The starting design is a nanobody that lies across a mostly helical patch of its target, an HTH cro/C1-type domain-containing protein from Bacillaceae.

Target sequence: MSSKLTEFGRMTRKLRVEHDEYLKDMAGHLGVTPAYLSAVERGQRNAPYEWVGLLQIAYGLTHDVAERLKQALAESRAYAKLDISHLSAGDRRFMELIAERLQSFDEEER

Starting nanobody: QVQLQESGGGLVQAGGSLRLSCAASGRTDGLPATGWFRQAPGKEREFVTAILVRDGKTNYADSVKGRFTISRDNAKNTAYLQMNSLKPEDTAVYYCAGIFKDEDDSGNYFSYWGQGTQVTVSS

In silico complex, binder last:
């Protein structure tokens, strides 16, 4: 099963193509592994907002582009933060198990 | 945590040069980037330049490209802003800022700021 890219992941891959860089190069700028970066791009892991600032510097982003990247990251984080506040304890445990299994499925890299 | 201290501001004639310094102290091992913002009277604070500690990549606002240069002395945990060919429109308070982990999920990734140093460029 191929994973869907988040909007953040689409933007970061576009940046790499535009700058003739690979996943490992961007991961190096961020100080993370390529596997972790790939997982964030597919919505399987969260990334902190400081990545936007680091990418802004590494790729020479204008303010407008950096703000779009920040919004895309915020949307990815909202999706990954399943709202379970209205669920029973049993339902929360079930959703946590589902989230854990979804995290184990994707290994796609660019 | 991290403290940032600017120095080097002052009064300079148009066409002149100044060099600003930003010394970082405290837990600097978690400070992956340092940069400069500026704020002129009646205007919003704007990005000037920043540098990644890890690999030295830099970004410059269009208004300062070719005139300003950011650099870093890693041994001193200090970033420098060399400002050349200064213009009256460069007059502002210049703030050193640092990117640190956004543990509050606030979205404000430039989370450490110095007190600011005044740069005044006279014609």
């Amino acid at each position: 099963m191929s994973s869907k890219l988040t909007e953040f992941g689409r933007m970061t891959r576009k940046l790499r193509v535009e700058h003739d860089e690979y996943l490992k190069d961007m991961a190096g700028h961020l100080g993370v592994t390529p596997a972790y970066l790939s997982a964030v791009e597919r919505g399987q892991r969260n990334a902190p907002y400081e990545w936007v600032g680091l990418l802004q510097i590494a790729y020479g982003l204008t303010h407008d582009v950096a703000e779009r990247l920040k919004q895309a990251l915020a949307e990815s984080r909202a999706y990954a933060k399943l709202d379970i506040s209205h669920l029973s304890a049993g339902d929360r445990r079930f959703m946590e198990l589902i989230a854990e299994r979804l995290q184990s499925f994707d290994e796609e890299e660019r | 945590q991290v403290q940032l201290q600017e120095s080097g501001g002052g009064l300079v004639q148009a066409g002149g040069s100044l060099r600003l310094s930003c010394a970082a102290s405290g837990r600097t091992d978690g400070l992956p980037a340092t940069g400069w913002f500026r704020q002129a009277p009646g205007k919003e604070r704007e990005f000037v330049t920043a540098i990644l500690v890890r690999d030295g990549k830099t970004n410059y606002a269009d208004s300062v490209k070719g005139r300003f240069t950011i650099s870093r002395d890693n041994a001193k945990n200090t970033a420098y802003l060399q400002m050349n060919s200064l213009k009256p429109e460069d007059t502002a308070v210049y703030y050193c800022a640092g990117i640190f982990k956004d543990e509050d999920d606030s979205g404000n990734y430039f989370s450490y700021w110095g007190q600011g140093t005044q740069v005044t460029v006279s014609s």

Residues are numbered sequentially along each chain, with no antibody numbering scheme. All structures here are computed, and the binding outcomes are predictions from those models, not measurements.

The nanobody's CDR2 region covers one end of the site. Its A50, L52, K57 and N59 gather around the target's I57 and A58, while R54 and D55 hydrogen bond to the target's G28 backbone and H29, respectively. In the middle, P32 of CDR1 and I99 of CDR3 meet the target's L54. At the other end, the nanobody's Y109 lies over the target's Y49, E50, V52 and G53, and D105 forms salt bridges with the target's R77 and K81. Each mutant is built on the running best and compared with it, beginning with this design.

## Mutant 1: F100V

In the F100V variant, predicted recognition of the target is far poorer. The nanobody's F100, in CDR3, only grazes the target's E50, yet with valine there the model cannot place the nanobody reliably. Direct contacts don't explain this. The large ring may support the shape of CDR3 in a way a small, branched side chain cannot. The starting design stays.

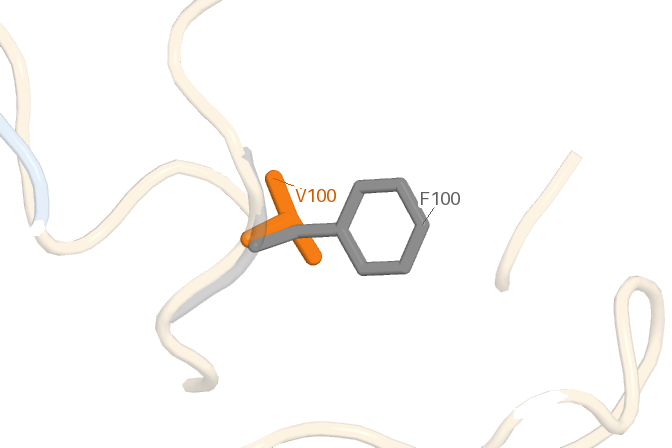
F100V, with no target residue near enough to draw; close-ups show the old side chain in gray, the new one in orange and target residues in blue. These views use one predicted model apiece and draw its polar contacts as dashes; only those that persist from model to model count as bonds in the text.

## Mutant 2: D102A

The predicted effect of D102A on binding is negative. This CDR3 residue hydrogen bonds to the target's E50 through its backbone, so alanine keeps the bond, and it adds a contact with the target's Y49. Farther away, the nanobody's N59 loses touch with the target's G60. That hints at a shift in how the nanobody sits, but offers no clear cause. The swap is dropped.

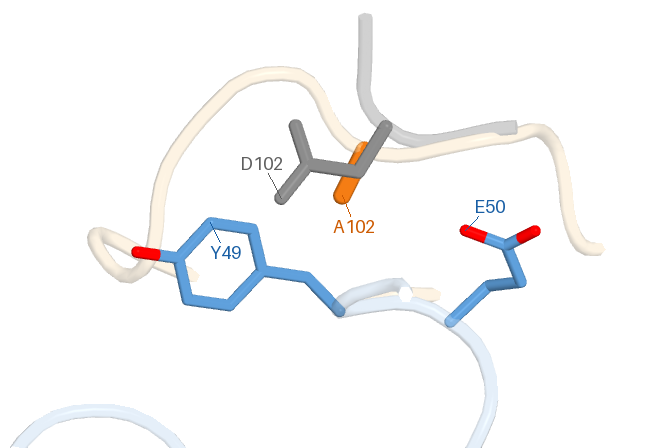
D102A beside the target's Y49 and E50.

## Mutant 3: R54K/K101L/Y109P

The R54K/K101L/Y109P change is expected to hurt binding badly. In CDR2, lysine keeps arginine's contact with the target's G31 but loses the hydrogen bond to the G28 backbone. In CDR3, K101 rests against the target's E50, where a positive charge is a natural fit, whereas leucine only brushes E50 and L54. Proline at 109 retains just G53 from the tyrosine's broad footprint.

The nanobody's D102 also loses its bond to the target's E50, and D105 its salt bridge to R77. With so much changing at once, no single swap can be blamed, and none is kept.

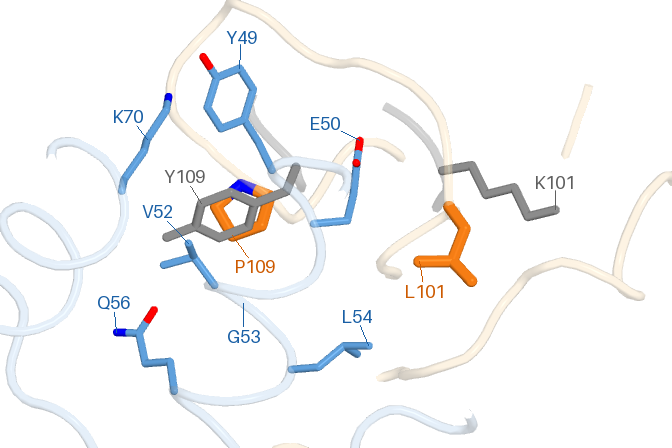
Y109P and K101L with the target's Y49, E50, V52, G53, L54, Q56 and K70.

## Mutant 4: K57V

According to the structural model, K57V decreases binding to the target. The long lysine side chain in CDR2 lies against the target's H29 and A58, and the shorter valine hardly reaches them. The nanobody's L52 picks up H29, but its N59 loses both a hydrogen bond to the target's Q56 backbone and contact with G60. Reach seems to matter at 57, so lysine stays.

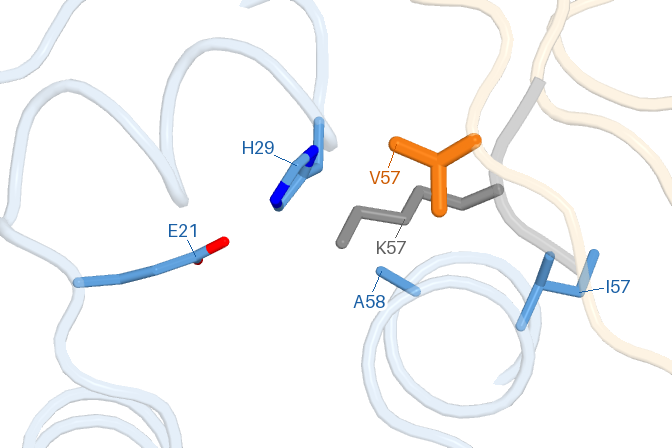
K57V among the target's E21, H29, I57 and A58.

## Mutant 5: D105N/G107R/Y109W

For the D105N/G107R/Y109W variant, the modelled interface binds far worse, and no dependable pose emerges. All three swaps are in CDR3. Asparagine removes the charge that pairs with the target's R77 and K81. Arginine replaces a flexible glycine whose backbone bonds to the target's K70, putting a positive side chain in a positive neighborhood. Tryptophan needs more room than tyrosine and lacks its hydroxyl. Any of these could contribute, and the starting design remains the running best.

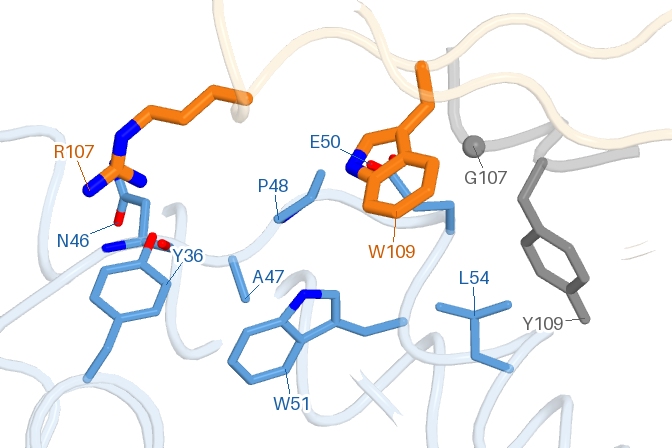
Y109W and G107R laid onto the earlier design's pose, with the target's Y36, N46, A47, P48, E50, W51 and L54.

## Mutant 6: R54V/D102G/S106P

In the R54V/D102G/S106P variant, predicted recognition of the target is better. Valine in CDR2 gives up arginine's contacts with the target's G28 and G31 and settles against H29, which the nanobody's L52 now touches too. In CDR3, glycine keeps the backbone bond to the target's E50 while removing a negative charge near that glutamate. Proline lightly meets the target's Y49, where serine has no lasting contact.

The gain comes even though the nanobody's N59 lets go of the target's Q56 and G60, and D105 loses its salt bridge to R77. Nonpolar cover for H29 may help, as may a CDR3 reshaped by flexible glycine and rigid proline, but the credit belongs to the set. All three swaps enter the running best.

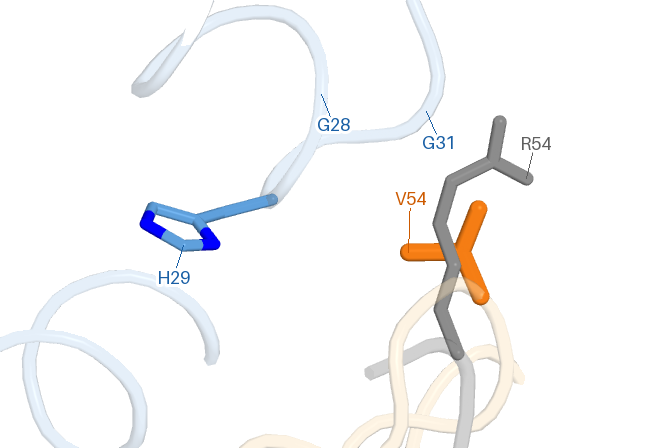
R54V beside the target's G28, H29 and G31.

## Mutant 7: P32A

The computed effect of P32A on binding is positive. Alanine in CDR1 sits against the target's L54 just as proline does. The new contacts appear in CDR3, where the nanobody's D104 now meets the target's P48 and makes hydrogen bonds involving the backbone with Y49 and E50. Removing the proline ring may let the neighboring loops settle more closely onto the target. P32A is carried forward.

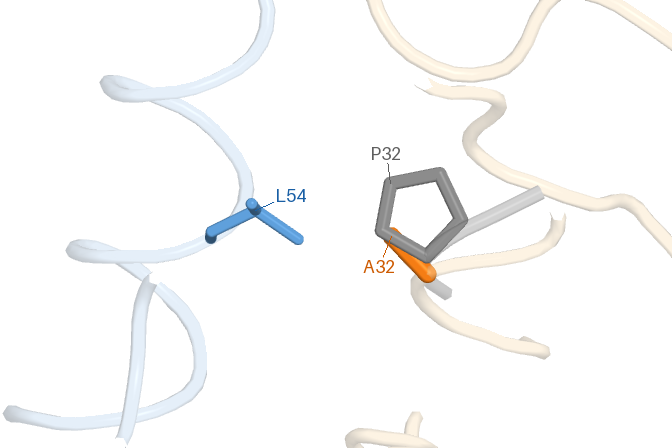
P32A against the target's L54.

## Mutant 8: D105N

The D105N change is predicted to be about neutral for binding. In the running best, this CDR3 aspartate only skims the target's Y49, and the similarly sized asparagine does the same. With its original salt bridges gone, the charge appears to matter little. The running best keeps D105.

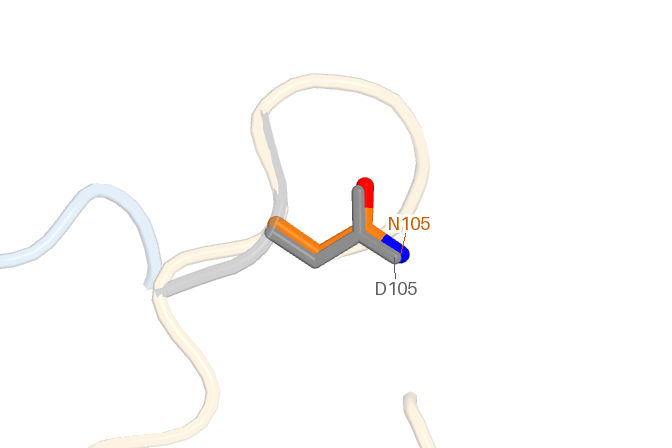
D105N, with no target residue close enough to be shown.

## Mutant 9: A50L/I99V/Y109T

According to the structural model, A50L/I99V/Y109T sharply decreases binding, leaving the nanobody without a trustworthy pose. Leucine adds bulk where the nanobody's A50 already meets the target's I57. Valine shortens I99, which lies on the target's E50, G53 and L54, and threonine removes the ring that spreads from the target's Y49 to K70. Crowding in one place and gaps in another are plausible, though this mutant cannot separate them. It is set aside.

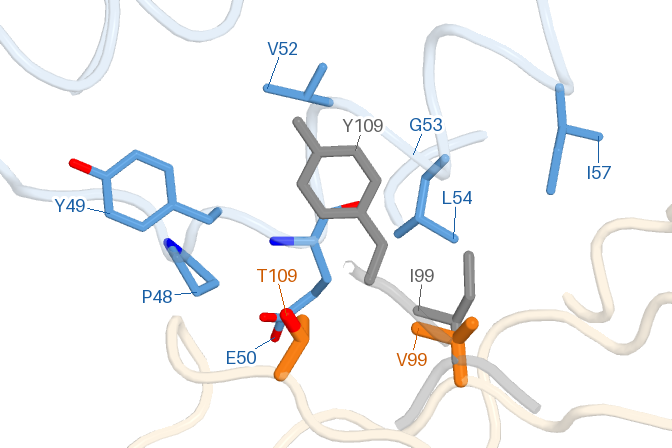
Y109T and I99V superimposed on the earlier design's pose, with the target's P48, Y49, E50, V52, G53, L54 and I57.

## Mutant 10: V54K/F100L/D104Y

For the V54K/F100L/D104Y variant, the interface is predicted to bind worse. Lysine in CDR2 trades valine's contact with the target's H29 for one with G31. Leucine at 100, like phenylalanine, scarcely meets the target.

The biggest change in contacts is at 104. In the running best, this aspartate touches the target's P48, hydrogen bonds with Y49 and E50, and forms a salt bridge with R77, which presumably offsets sitting near the negative E50. Tyrosine merely rests on Y49. The nanobody's P106 also loses the target's Y49, and its Y109 loses E50. Losing this network is a reasonable explanation, but the other swaps may share the blame. None is kept.

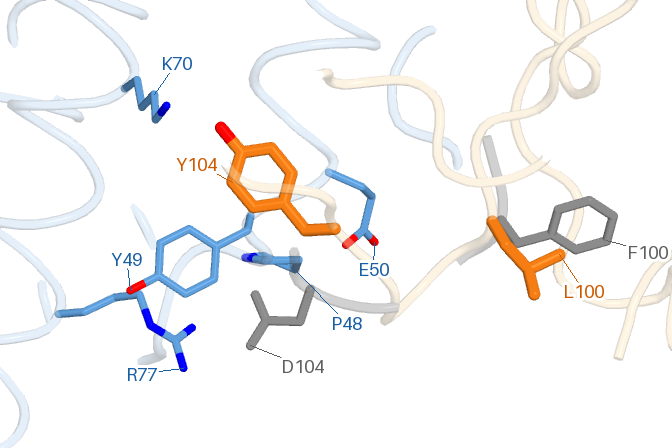
D104Y and F100L with the target's P48, Y49, E50, K70 and R77.

## Mutant 11: N59T

In the N59T variant, predicted recognition of the target is intact, with no real gain. By now the nanobody's N59 simply leans on the target's I57, and threonine, another small polar residue, does that too. The amide seems dispensable, and the running best is unchanged.

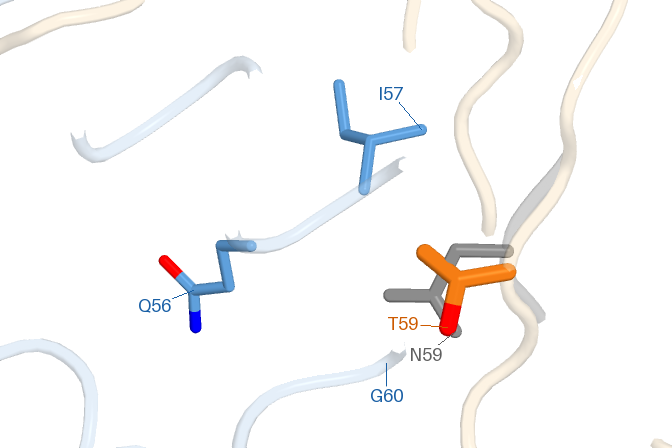
N59T near the target's Q56, I57 and G60.

## Mutant 12: F100D

The modelled effect of F100D on binding is negative. Neither side chain does more than brush the target's E50, but the rest of CDR3 loosens: D104 loses its backbone bond to E50, and Y109 comes away from the target's Y49 and E50. Charge repulsion could contribute, though it cannot explain the earlier result with valine. A role for the ring in supporting the loop fits both, and F100 stays.

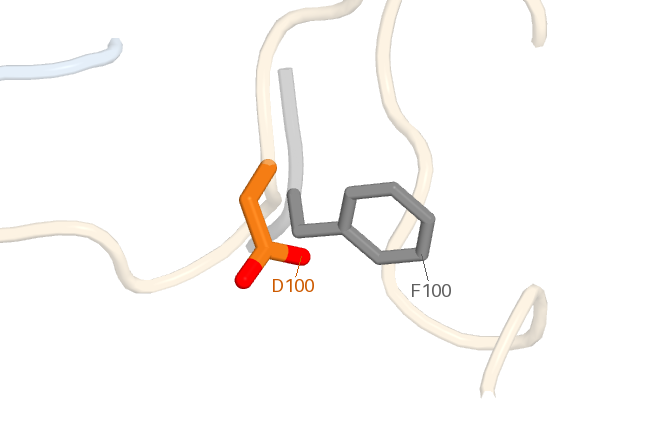
F100D, with no target residue within drawing distance.

## Mutant 13: Y109P

The Y109P change comes out roughly neutral for predicted binding. The nanobody's tyrosine covers the target's Y49, E50, V52, G53 and K70, while proline touches only G53. The contacts don't explain why so much can go at so little cost. Perhaps D104 and P106 now anchor CDR3 well enough. The same swap is part of mutant 3, but on a different background, so its role there stays uncertain. The running best retains Y109.

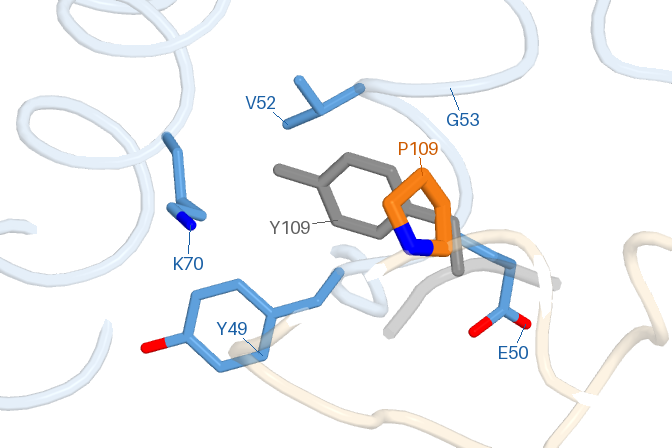
Y109P over the target's Y49, E50, V52, G53 and K70.

## Mutant 14: K57E/N59G/D105E

According to the structural model, K57E/N59G/D105E greatly decreases binding, and no convincing complex forms. Glutamate reverses the charge of the lysine lying on the target's H29 and A58, glycine removes the side chain touching the target's I57, and the swap at 105 lengthens an acid that hardly meets the target. The CDR2 swaps look the likelier culprits, though neither is tested alone. All three are dropped.

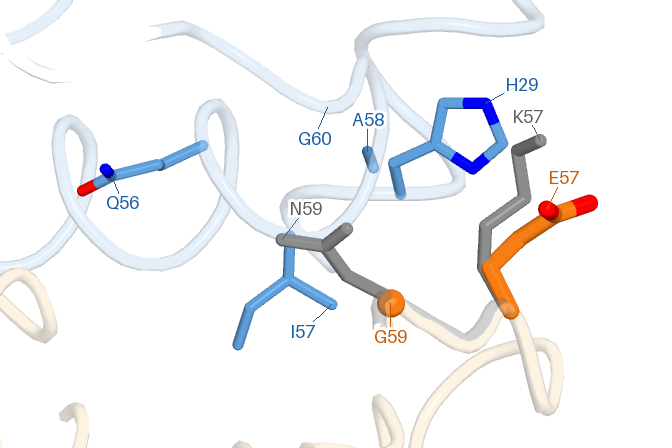
K57E and N59G laid onto the earlier design's pose, with the target's H29, Q56, I57, A58 and G60.

## Mutant 15: L52P/N59D/D105R

For the L52P/N59D/D105R variant, the computed interface binds much worse, again with no reliable placement. The nanobody's L52 bridges the target's H29, L54 and I57. Proline has less reach and could distort the CDR2 backbone. Meanwhile, aspartate puts a charge beside the target's nonpolar I57, and arginine reverses the charge at 105. Losing the central leucine is a plausible cause, but it is not isolated. The running best stands.

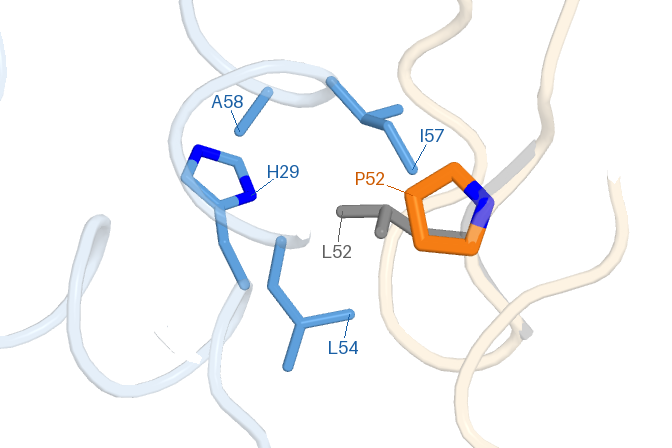
L52P placed on the earlier design's pose, among the target's H29, L54, I57 and A58.

## Mutant 16: A50V

In the A50V variant, predicted recognition of the target is far poorer. Valine still touches the target's I57, but the nanobody's V54 loses the target's H29 and its I99 loses G53. The extra bulk probably props the surfaces apart. That would also fit mutant 9, which has leucine here. Alanine stays.

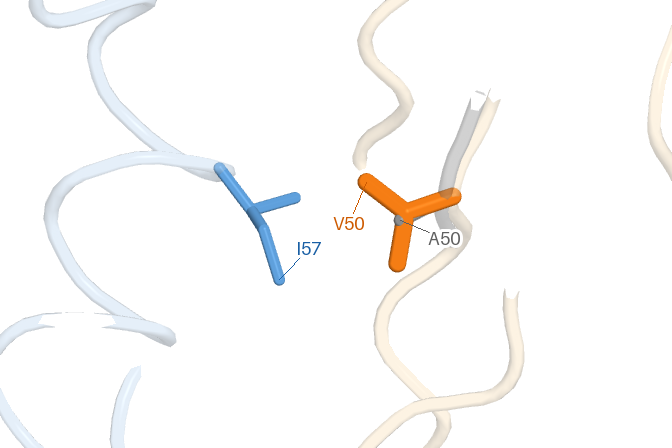
A50V against the target's I57.

## Mutant 17: N59Q

The predicted effect of N59Q on binding is essentially neutral. The longer glutamine keeps the contact with the target's I57, adds a hydrogen bond to its backbone and reaches G60. These additions bring no clear benefit, perhaps because bonds at the rim of an interface compete with water. N59 is retained.

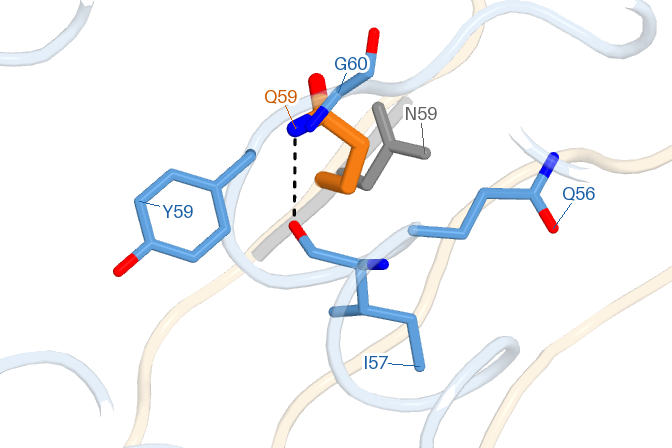
N59Q beside the target's Q56, I57, Y59 and G60.

## The overall best

The best design is mutant 7, which carries P32A/R54V/D102G/S106P. It is predicted to bind far better than the start, and its interface is modelled with confidence.

Final nanobody: QVQLQESGGGLVQAGGSLRLSCAASGRTDGLAATGWFRQAPGKEREFVTAILVVDGKTNYADSVKGRFTISRDNAKNTAYLQMNSLKPEDTAVYYCAGIFKGEDDPGNYFSYWGQGTQVTVSS

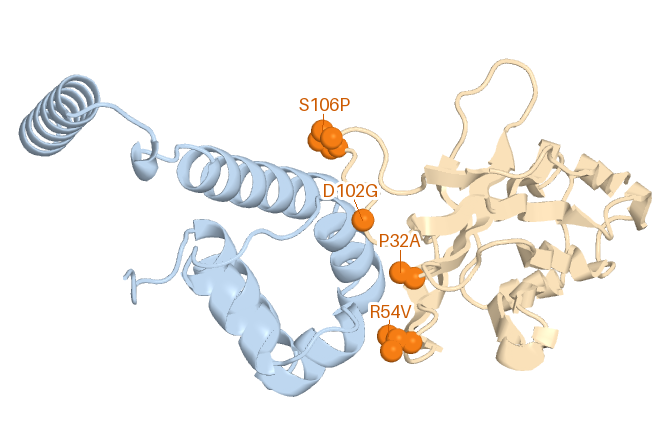
The whole final complex, with the target in pale blue, the nanobody in pale orange and the side chains that differ from the start as orange spheres.

## What this target wants

The predictions favor a close, largely nonpolar fit over the target's H29, G53, L54 and I57. On the nanobody, that means alanine at 32 and 50, with L52 and I99 covering the middle, V54 and D55 meeting the target's H29, and a long lysine at 57. Alanine at 32 and 50 and lysine at 57 are backed by single swaps, while the others rest on contacts or combined swaps.

Around the target's P48, Y49 and E50, the models favor a well-shaped CDR3: glycine at 102 bonding through its backbone, aspartate at 104 reaching the target's R77, and proline at 106 lying on Y49 and bonding to K70. Phenylalanine at 100 appears to matter despite hardly touching the target.

There is more freedom at the nanobody's 59, 105 and 109, where threonine or glutamine, asparagine, and proline, respectively, leave predicted binding about the same. The changes to avoid are added bulk at 50, a shorter side chain at 57 and loss of the ring at 100. Combined swaps also counsel caution about disturbing L52 or D104, or reversing the charge at 57.